# Mutating a minibinder against an FMN-binding domain-containing protein

Target, from Prolixibacteraceae (possibly one domain of the protein): MKKLFLFSFLFTALASFGNGIPDDLPRQVSRELKKQFGKNEVVLAEENNAALPDKTGQFFRILSDSDSTTEGYLHYGRVKTCRAGGCALPGGNDSGTDSEYFDYLIVFGTDASVQAVKIYNYQASYGHEIAARGWLKQFRDFTTDDTLDVGKNIDGISGATVSVHAITDDVQWKTQLLKEMILSER

Starting binder, 69 residues: MREMFEAFVREMQKETGVSREELERLYEEKMRGVEDPREQRRLLLKIFMEYVDNSRALYEAMQALLAVR

Structure prediction before any mutation:
């Protein structure tokens, strides 16, 4: 079999374009994209670039439905909310570290600026307050030209310290990672 | 070239117990024939991510590698 057959295999991600949004993503993704892009229909293409070695979620390219122009990017992933001492505490097997997490998305502009952050599946004992829309708006317009600092440009939340740091650190990391991928394409 | 290796070792040793000898072997294996610093950083971060999933540690490692000329 020729290399063309293997190259053909690389397009399997495009087969998930039922309504332009992969079926395994939460419905909130469609809602957020409609909010960000309005009447302009968009589709998501998985971003499987070797420059994005992401193990906690998936990057997508947001494409205009009409001409496939890149309109932005999206990351959907899982964040662990482990306390100091890690998720794997001695003797704590059943209520183990893998049960404390949340799923969230970031919408990015074409310059890797943060446009929106939304939480979808909060599975931890503390920190539900970070799902508040007003608090999450603090991430808007973040770019890698700046840093995110809890207690400086991101408000702390009493009783939610682990989750506030967890999402803040992950937004910062994912934004940096995306920026490096965009730079590599030039 | 040596600065990139030392930054990689320093960041890996903050987070893991992997020996300097093993880190040197991984570095030499992955960096063979790679002269572009941007590509060197990508490959080193891929190695780092095999050991670490902590977002702050990953961010700090990337910043340390970006600081290397």
């Amino acid at each position: 079999m020729k290399k063309l057959f293997l190259f053909s295999f690389l397009f399997t991600a495009l087969a998930s374009f039922g309504n332009g949004i992969p079926d395994d993503l939460p419905r909130q993704v469609s809602r957020e994209l409609k909010k960000q892009f309005g009447k302009n229909e968009v589709v998501l293409a998985e971003e499987n670039n070797a420059a994005l070695p992401d193990k906690t979620g998936q990057f997508f390219r947001i494409l205009s439905d009409s001409d496939s122009t890149t309109e932005g990017y999206l990351h959907y992933g899982r964040v662990k909310t482990c306390r100091a001492g890690g998720c794997a505490l001695p003797g704590g097997n059943d209520s183990g570290t893998d049960s404390e997490y949340f799923d969230y998305l970031i919408v990015f502009g074409t310059d890797a600026s943060v446009q929106a952050v939304k939480i979808y599946n909060y599975q931890a004992s503390y920190g539900h307050e970070i799902a508040a829309r007003g608090w999450l708006k603090q991430f808007r317009d973040f770019t890698t030209d700046d840093t995110l600092d809890v207690g400086k440009n991101i408000d702390g939340i009493s009783g939610a310290t682990v989750s506030v740091h967890a999402i803040t650190d992950d937004v910062q990391w994912k934004t940096q990672l995306l920026k490096e991928m965009i730079l590599s394409e030039r | 070239m040596r600065e990139m290796f030392e930054a990689f070792v320093r960041e890996m040793q903050k987070e893991t117990g992997v020996s300097r000898e093993e880190l040197e072997r991984l570095y030499e294996e992955k960096m063979r024939g790679v002269e572009d610093p941007r590509e060197q950083r990508r490959l080193l971060l891929k190695i780092f991510m095999e050991y670490v999933d902590n977002s702050r540690a990953l961010y700090e490692a990337m910043q340390a590698l970006l600081a290397v000329r």

Binder helix 4 lies along the target helix carrying Asp169, Asp170, Trp173, Gln176 and Glu180, while helix 3 meets the target loop around Pro53. Residues not marked as the target's are the binder's. All structures and effects come from calculations on the interface, not from experiments. Each mutant is made from, and compared with, the baseline, the best design so far.

## Helices 3 and 4 and their connecting loop

Mutant 1 combines M49N, S55R and L58M. Met49 touches target Pro53, Ser55 hydrogen-bonds to target Asp170, and Leu58 rests on target Trp173. Predicted binding is greatly reduced, with no reliable pose. Arginine may be too large for the serine's place.

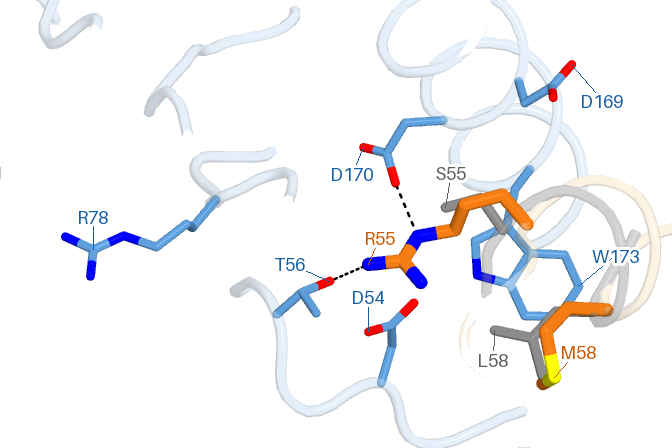
S55R and L58M near target Asp170 and Trp173, with old side chains gray, new ones orange and target residues blue. In every panel, a dashed line is a polar contact in that particular model; the discussion ignores those that don't recur across predictions.

Mutant 2 carries R38K, S55T, Y59K and M62I. Arg38 hydrogen-bonds to the target's Leu183 backbone, and the other three residues surround target Trp173. The modelled interaction gets much weaker and the placement uncertain, possibly because lysine cannot reproduce the tyrosine's aromatic packing.

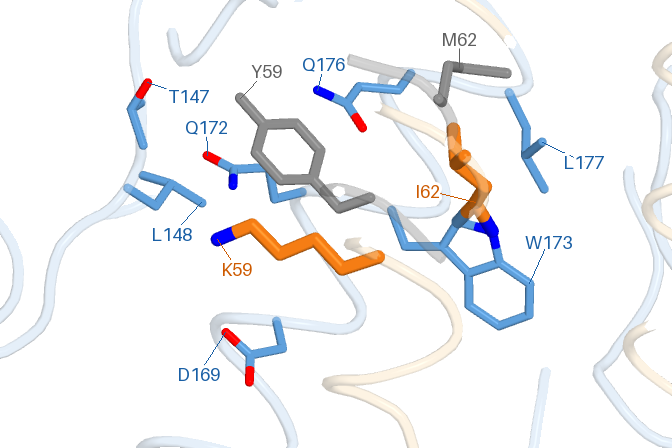
M62I and Y59K near target Gln172, Trp173 and Gln176.

In mutant 3, D53E and R56S change the salt-bridge partners of target Lys80 and Asp169, and Y59F removes a hydroxyl from the ring against target Trp173. This is computed to be highly unfavorable. No convincing complex emerges, and serine lacks the charge to replace Arg56's bridge.

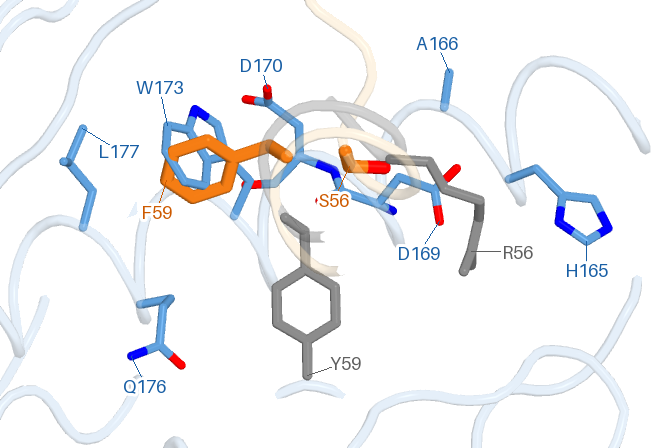
Y59F and R56S overlaid on the baseline pose, near target Asp169 and Trp173.

Mutant 4 makes E50P, R56Q and L66M, at residues touching target Lys55, Asp169 and Glu180, respectively. Predicted binding drops sharply, leaving the pose unresolved. Proline may distort helix 3, and glutamine gives up a charge pair.

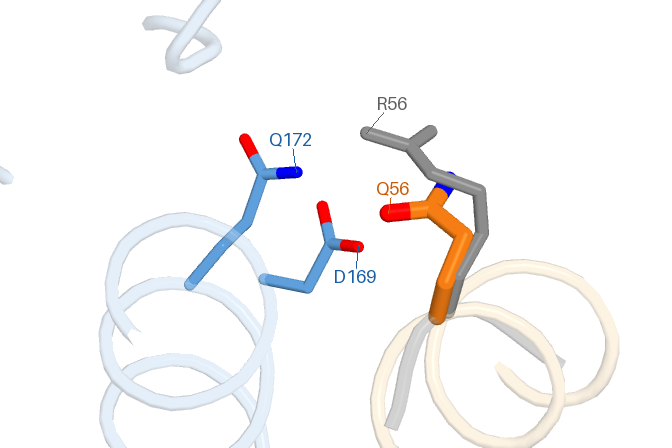
R56Q overlaid on the baseline pose, near target Asp169 and Gln172.

With K46L, E50K and Y59Q, mutant 5 alters contacts to target Pro53, Lys55 and Trp173. The modelled interaction is far weaker, its geometry unreliable. Repulsion between Lys50 and target Lys55 could contribute, as could losing the tyrosine ring.

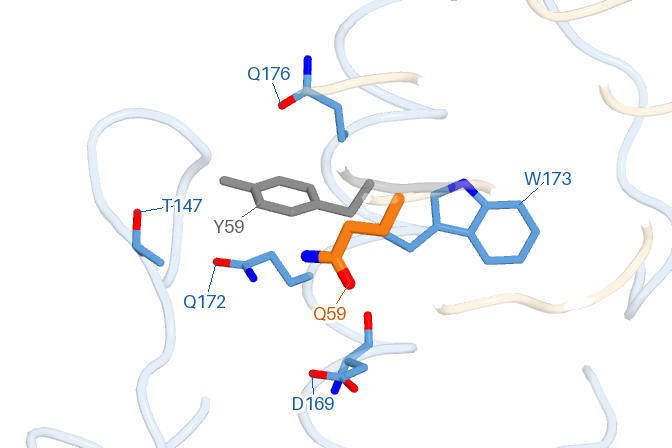
Y59Q near target Gln172, Trp173 and Gln176.

Mutant 6 brings M49Q, S55N, R56D and Q63Y, replacing partners of target Pro53, Asp170, Asp169 and Gln176, in that order. Predicted binding is much reduced, and the binder cannot be placed with confidence. Asp56 would probably face a like charge in target Asp169.

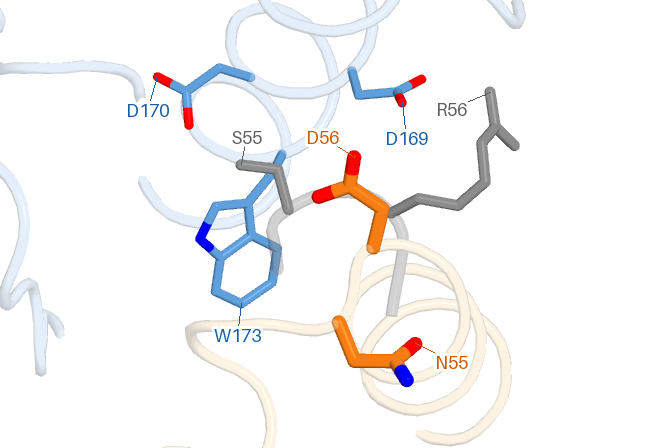
R56D and S55N overlaid on the baseline pose, near target Asp169, Asp170 and Trp173.

In mutant 7, E50P and R56E replace residues bridging to target Lys55 and Asp169, while L66Y enlarges the one against target Glu180. The set is computed to be very unfavorable, without a dependable pose. A helix-breaking proline and a reversed charge are both plausible causes.

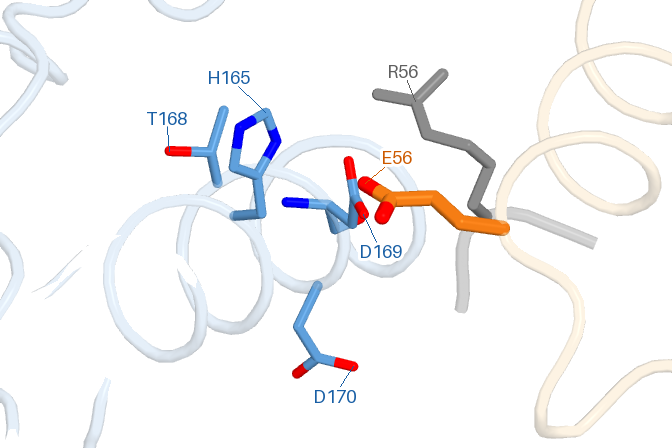
R56E overlaid on the baseline pose, near target Asp169 and Asp170.

## Around target Trp173 and Glu180

Mutant 8 carries L58Q, E60N and A61V. Leu58 lies against target Trp173, whereas Glu60 and Ala61 have no consistent target contact. Predicted binding is improved, and all three mutations enter the baseline.

Gln58 keeps the packing against target Trp173 and adds a hydrogen bond to it. Leu45 now touches target Pro53 and Trp173, while Met62 loses contact with target Gln176. Tryptophan offers polar groups as well as a flat ring, so glutamine may suit it by engaging both, although its effect is not isolated from the other two mutations.

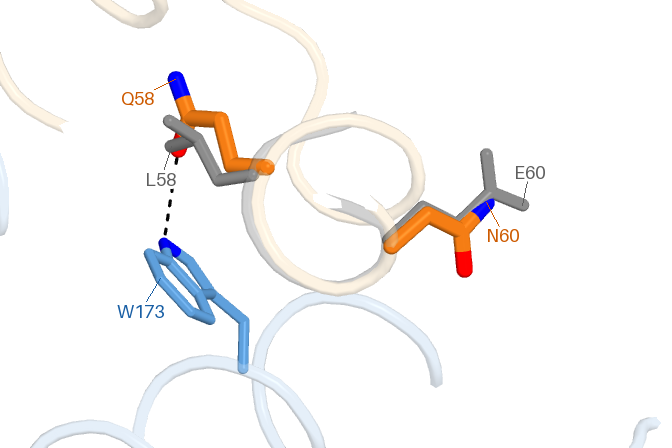
L58Q and E60N, with target Trp173.

Mutant 9 makes R42Y, R56K and L66K. Arg42 touches target Ala50 and Ala51, Arg56 bridges to target Asp169, and Leu66 rests on target Glu180. The modelled interaction gets much weaker. Target Glu180 gains a hydrogen bond from Tyr42 and a salt bridge from Lys66, and Met49 reaches target Lys55. However, Tyr42 misses target Ala50, and Lys56 touches target Asp169 without bridging to it. That bridge may be worth more than the added contacts.

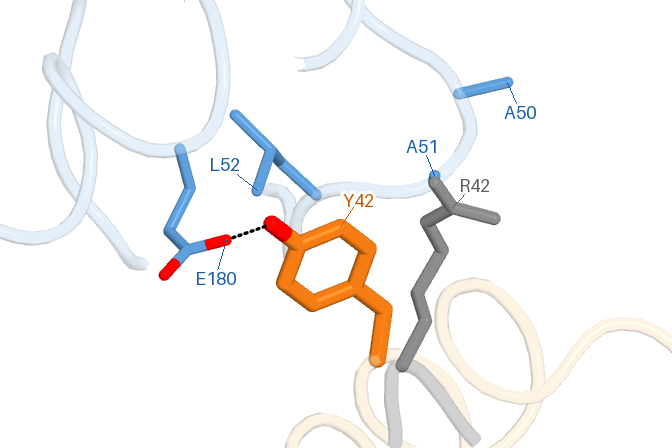
R42Y near target Ala50, Ala51 and Glu180.

Mutant 10 joins R42E, beside target Ala50 and Ala51, with Q58K and M62I on target Trp173 and L66I on target Glu180. Predicted binding falls steeply, and no trustworthy pose remains. Isoleucine branches close to the backbone and may fit this helix face poorly.

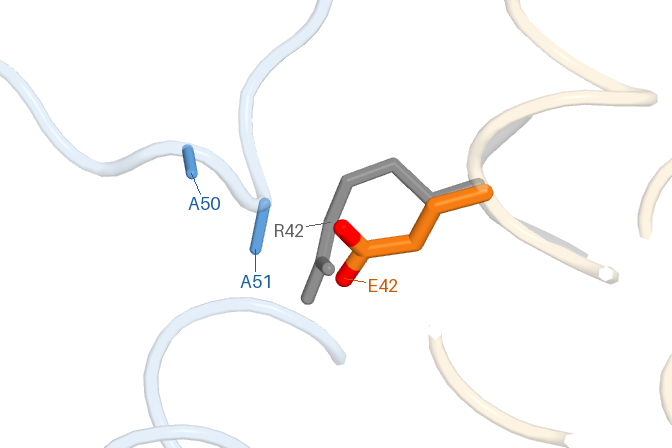
R42E overlaid on the baseline pose, near target Ala50 and Ala51.

R38Y, D53I, R56N and Q63R make up mutant 11, replacing the polar partners of target Leu183, Lys80, Asp169 and Gln176. The combination is computed to be strongly unfavorable. Docking is uncertain, perhaps because neutral residues at 53 and 56 forfeit their salt bridges.

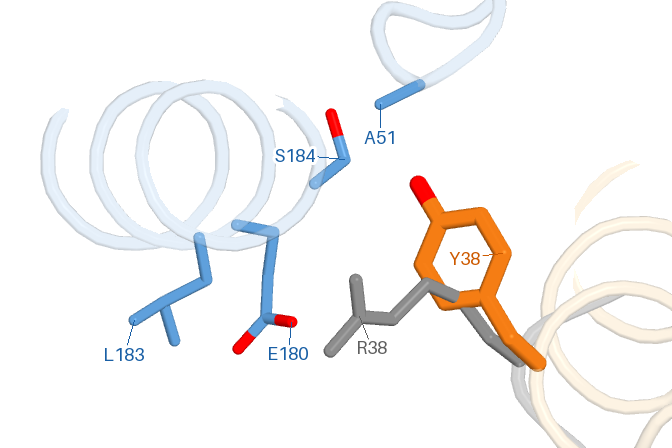
R38Y overlaid on the baseline pose, near target Leu183 and Ser184.

## Along the target helix from Asp169

Mutant 12 has S55R, R56K and Y59F, where the old residues meet target Asp170, Asp169 and Trp173. Predicted binding is greatly reduced, with no settled arrangement. Crowding at position 55 is plausible, but the two conservative mutations cannot be cleared.

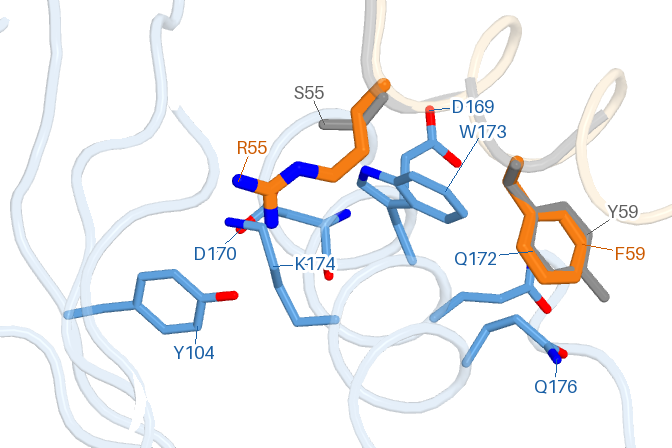
S55R and Y59F overlaid on the baseline pose, near target Asp169, Asp170 and Trp173.

Mutant 13 combines Q58K, M62S and R69Q. Gln58 and Met62 both touch target Trp173, while Arg69 has no lasting contact. The modelled interaction gets weaker. Lys58 still lies against the tryptophan but lacks the hydrogen bond, and Ser62 only grazes target Trp173 and Gln176. Arg41 gains a salt bridge to target Glu180 and Met49 reaches target Trp173, apparently without making up for those losses.

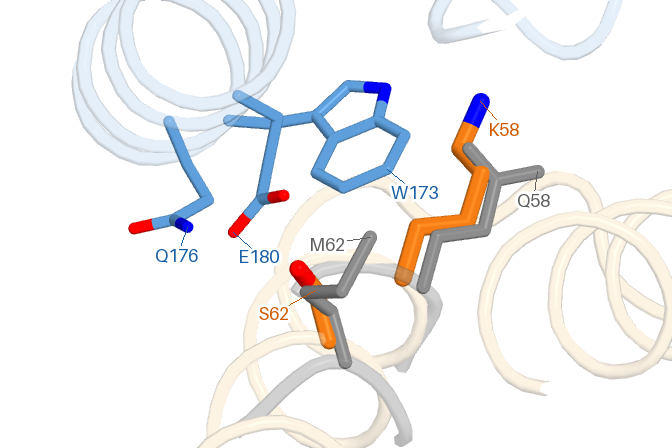
M62S and Q58K near target Trp173, Gln176 and Glu180.

In mutant 14, R56H, Y59R, M62V and Q63A alter the face covering target Asp169, Gln172, Trp173 and Gln176. A large loss of binding is predicted, and the pose is doubtful. Shorter side chains at 56, 62 and 63 may no longer reach their partners.

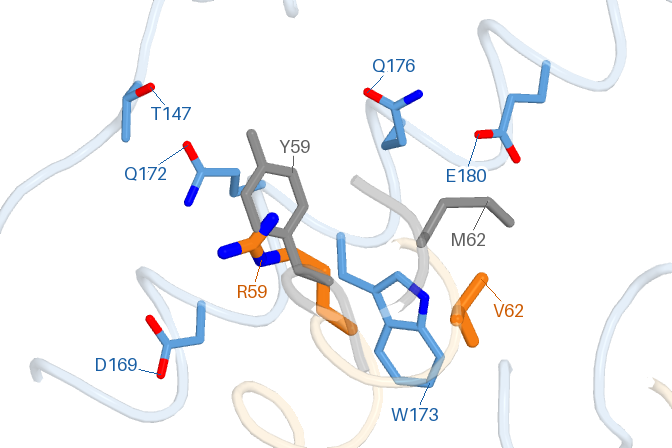
Y59R and M62V near target Gln172, Trp173 and Gln176.

Mutant 15 carries L45M, S55R and Q63Y. Leu45 touches target Pro53 and Trp173, while Ser55 and Gln63 hydrogen-bond to target Asp170 and Gln176. These mutations are computed to be very unfavorable. New contacts cannot be assigned reliably, but bulkier residues could disrupt those hydrogen bonds.

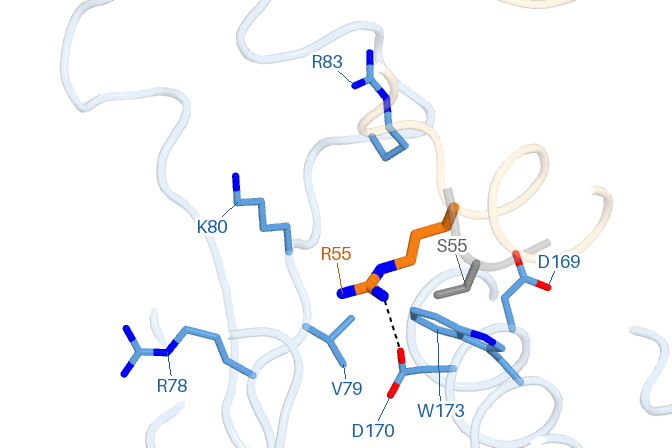
S55R near target Lys80, Asp169, Asp170 and Trp173.

Mutant 16 places S55Q, Q58E and M62L at contacts with target Trp173, and L66F at target Glu180. The modelled interaction weakens greatly and yields no credible pose. Gln55 may be too big, and Glu58 adds negative charge facing an already acidic helix.

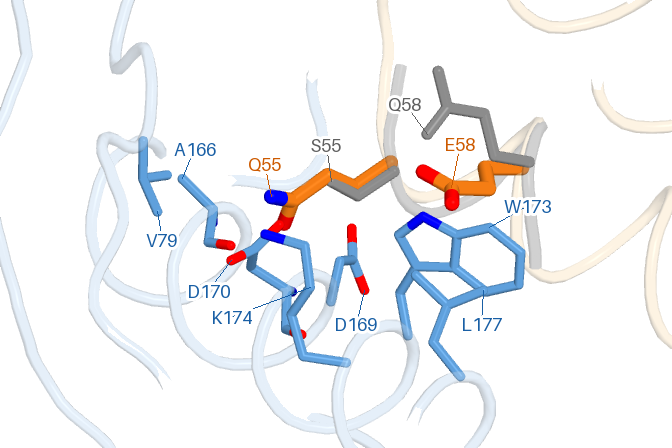
S55Q and Q58E overlaid on the baseline pose, near target Asp170 and Trp173.

M49F, S55K, R56L and L66P, in mutant 17, replace partners of target Pro53, Asp170, Asp169 and Glu180. Predicted binding is far lower, with the binder's position unclear. Likely liabilities are bulk at 55, the missing charge at 56 and proline within helix 4.

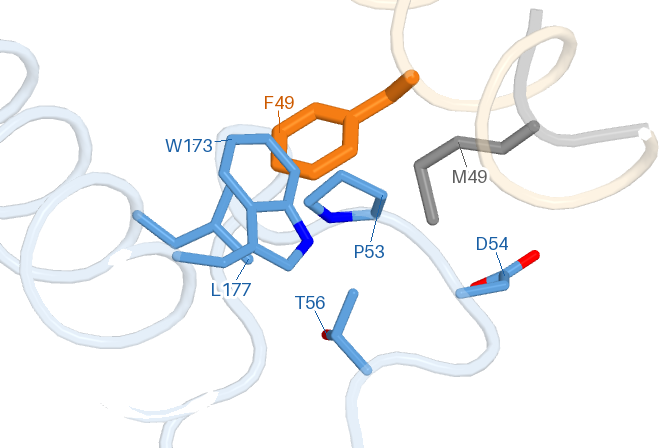
M49F overlaid on the baseline pose, near target Pro53 and Trp173.

## The scaffold behind the interface

Mutant 18 makes E3R in helix 1, G17S and M31G in loops, and Q40E in helix 3. None of the old residues consistently touches the target. The modelled interaction gets stronger, and all four mutations are kept. The new residues make no stable target contact either, so the contacts do not explain the gain.

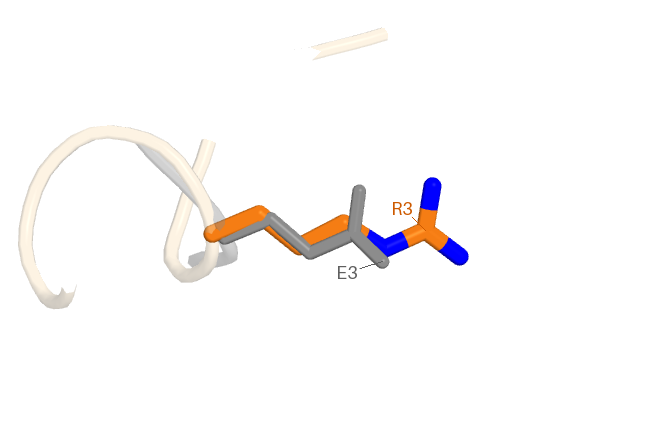
E3R, with no target residue close enough to draw.

## The interface as a whole

The best design is mutant 18, which carries E3R, G17S, M31G, Q40E, L58Q, E60N and A61V. Its predicted binding is greatly improved over the start, and its modelled interface is confident.

Final sequence: MRRMFEAFVREMQKETSVSREELERLYEEKGRGVEDPREERRLLLKIFMEYVDNSRAQYNVMQALLAVR

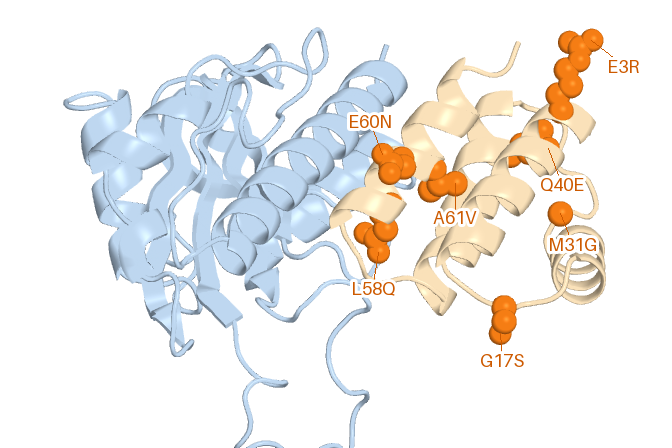
The final complex, with the target pale blue, the binder pale orange and mutated side chains as orange spheres.

The predictions favor a binder that surrounds target Trp173 with Leu45, Tyr59 and Met62 for packing and Gln58 for both packing and a hydrogen bond. The target's acidic Asp169 and Asp170 appear to want an arginine at 56 and a small hydrogen-bonding serine at 55. Around this centre, acidic Asp53 pairs with target Lys80, polar Gln63 bonds to target Gln176, and Leu66 rests on target Glu180, while Arg42, Leu45 and Met49 cover the target loop at Ala50, Ala51 and Pro53.

The predictions disfavor enlarging Ser55, replacing Arg56 or Tyr59 even conservatively, shortening or branching Met62, and putting proline in the contacting helices. Extra salt bridges to target Glu180 do not rescue the mutants that gain them, whereas changes away from the interface can help. Every mutant carries several mutations, so these preferences for single positions remain inferences.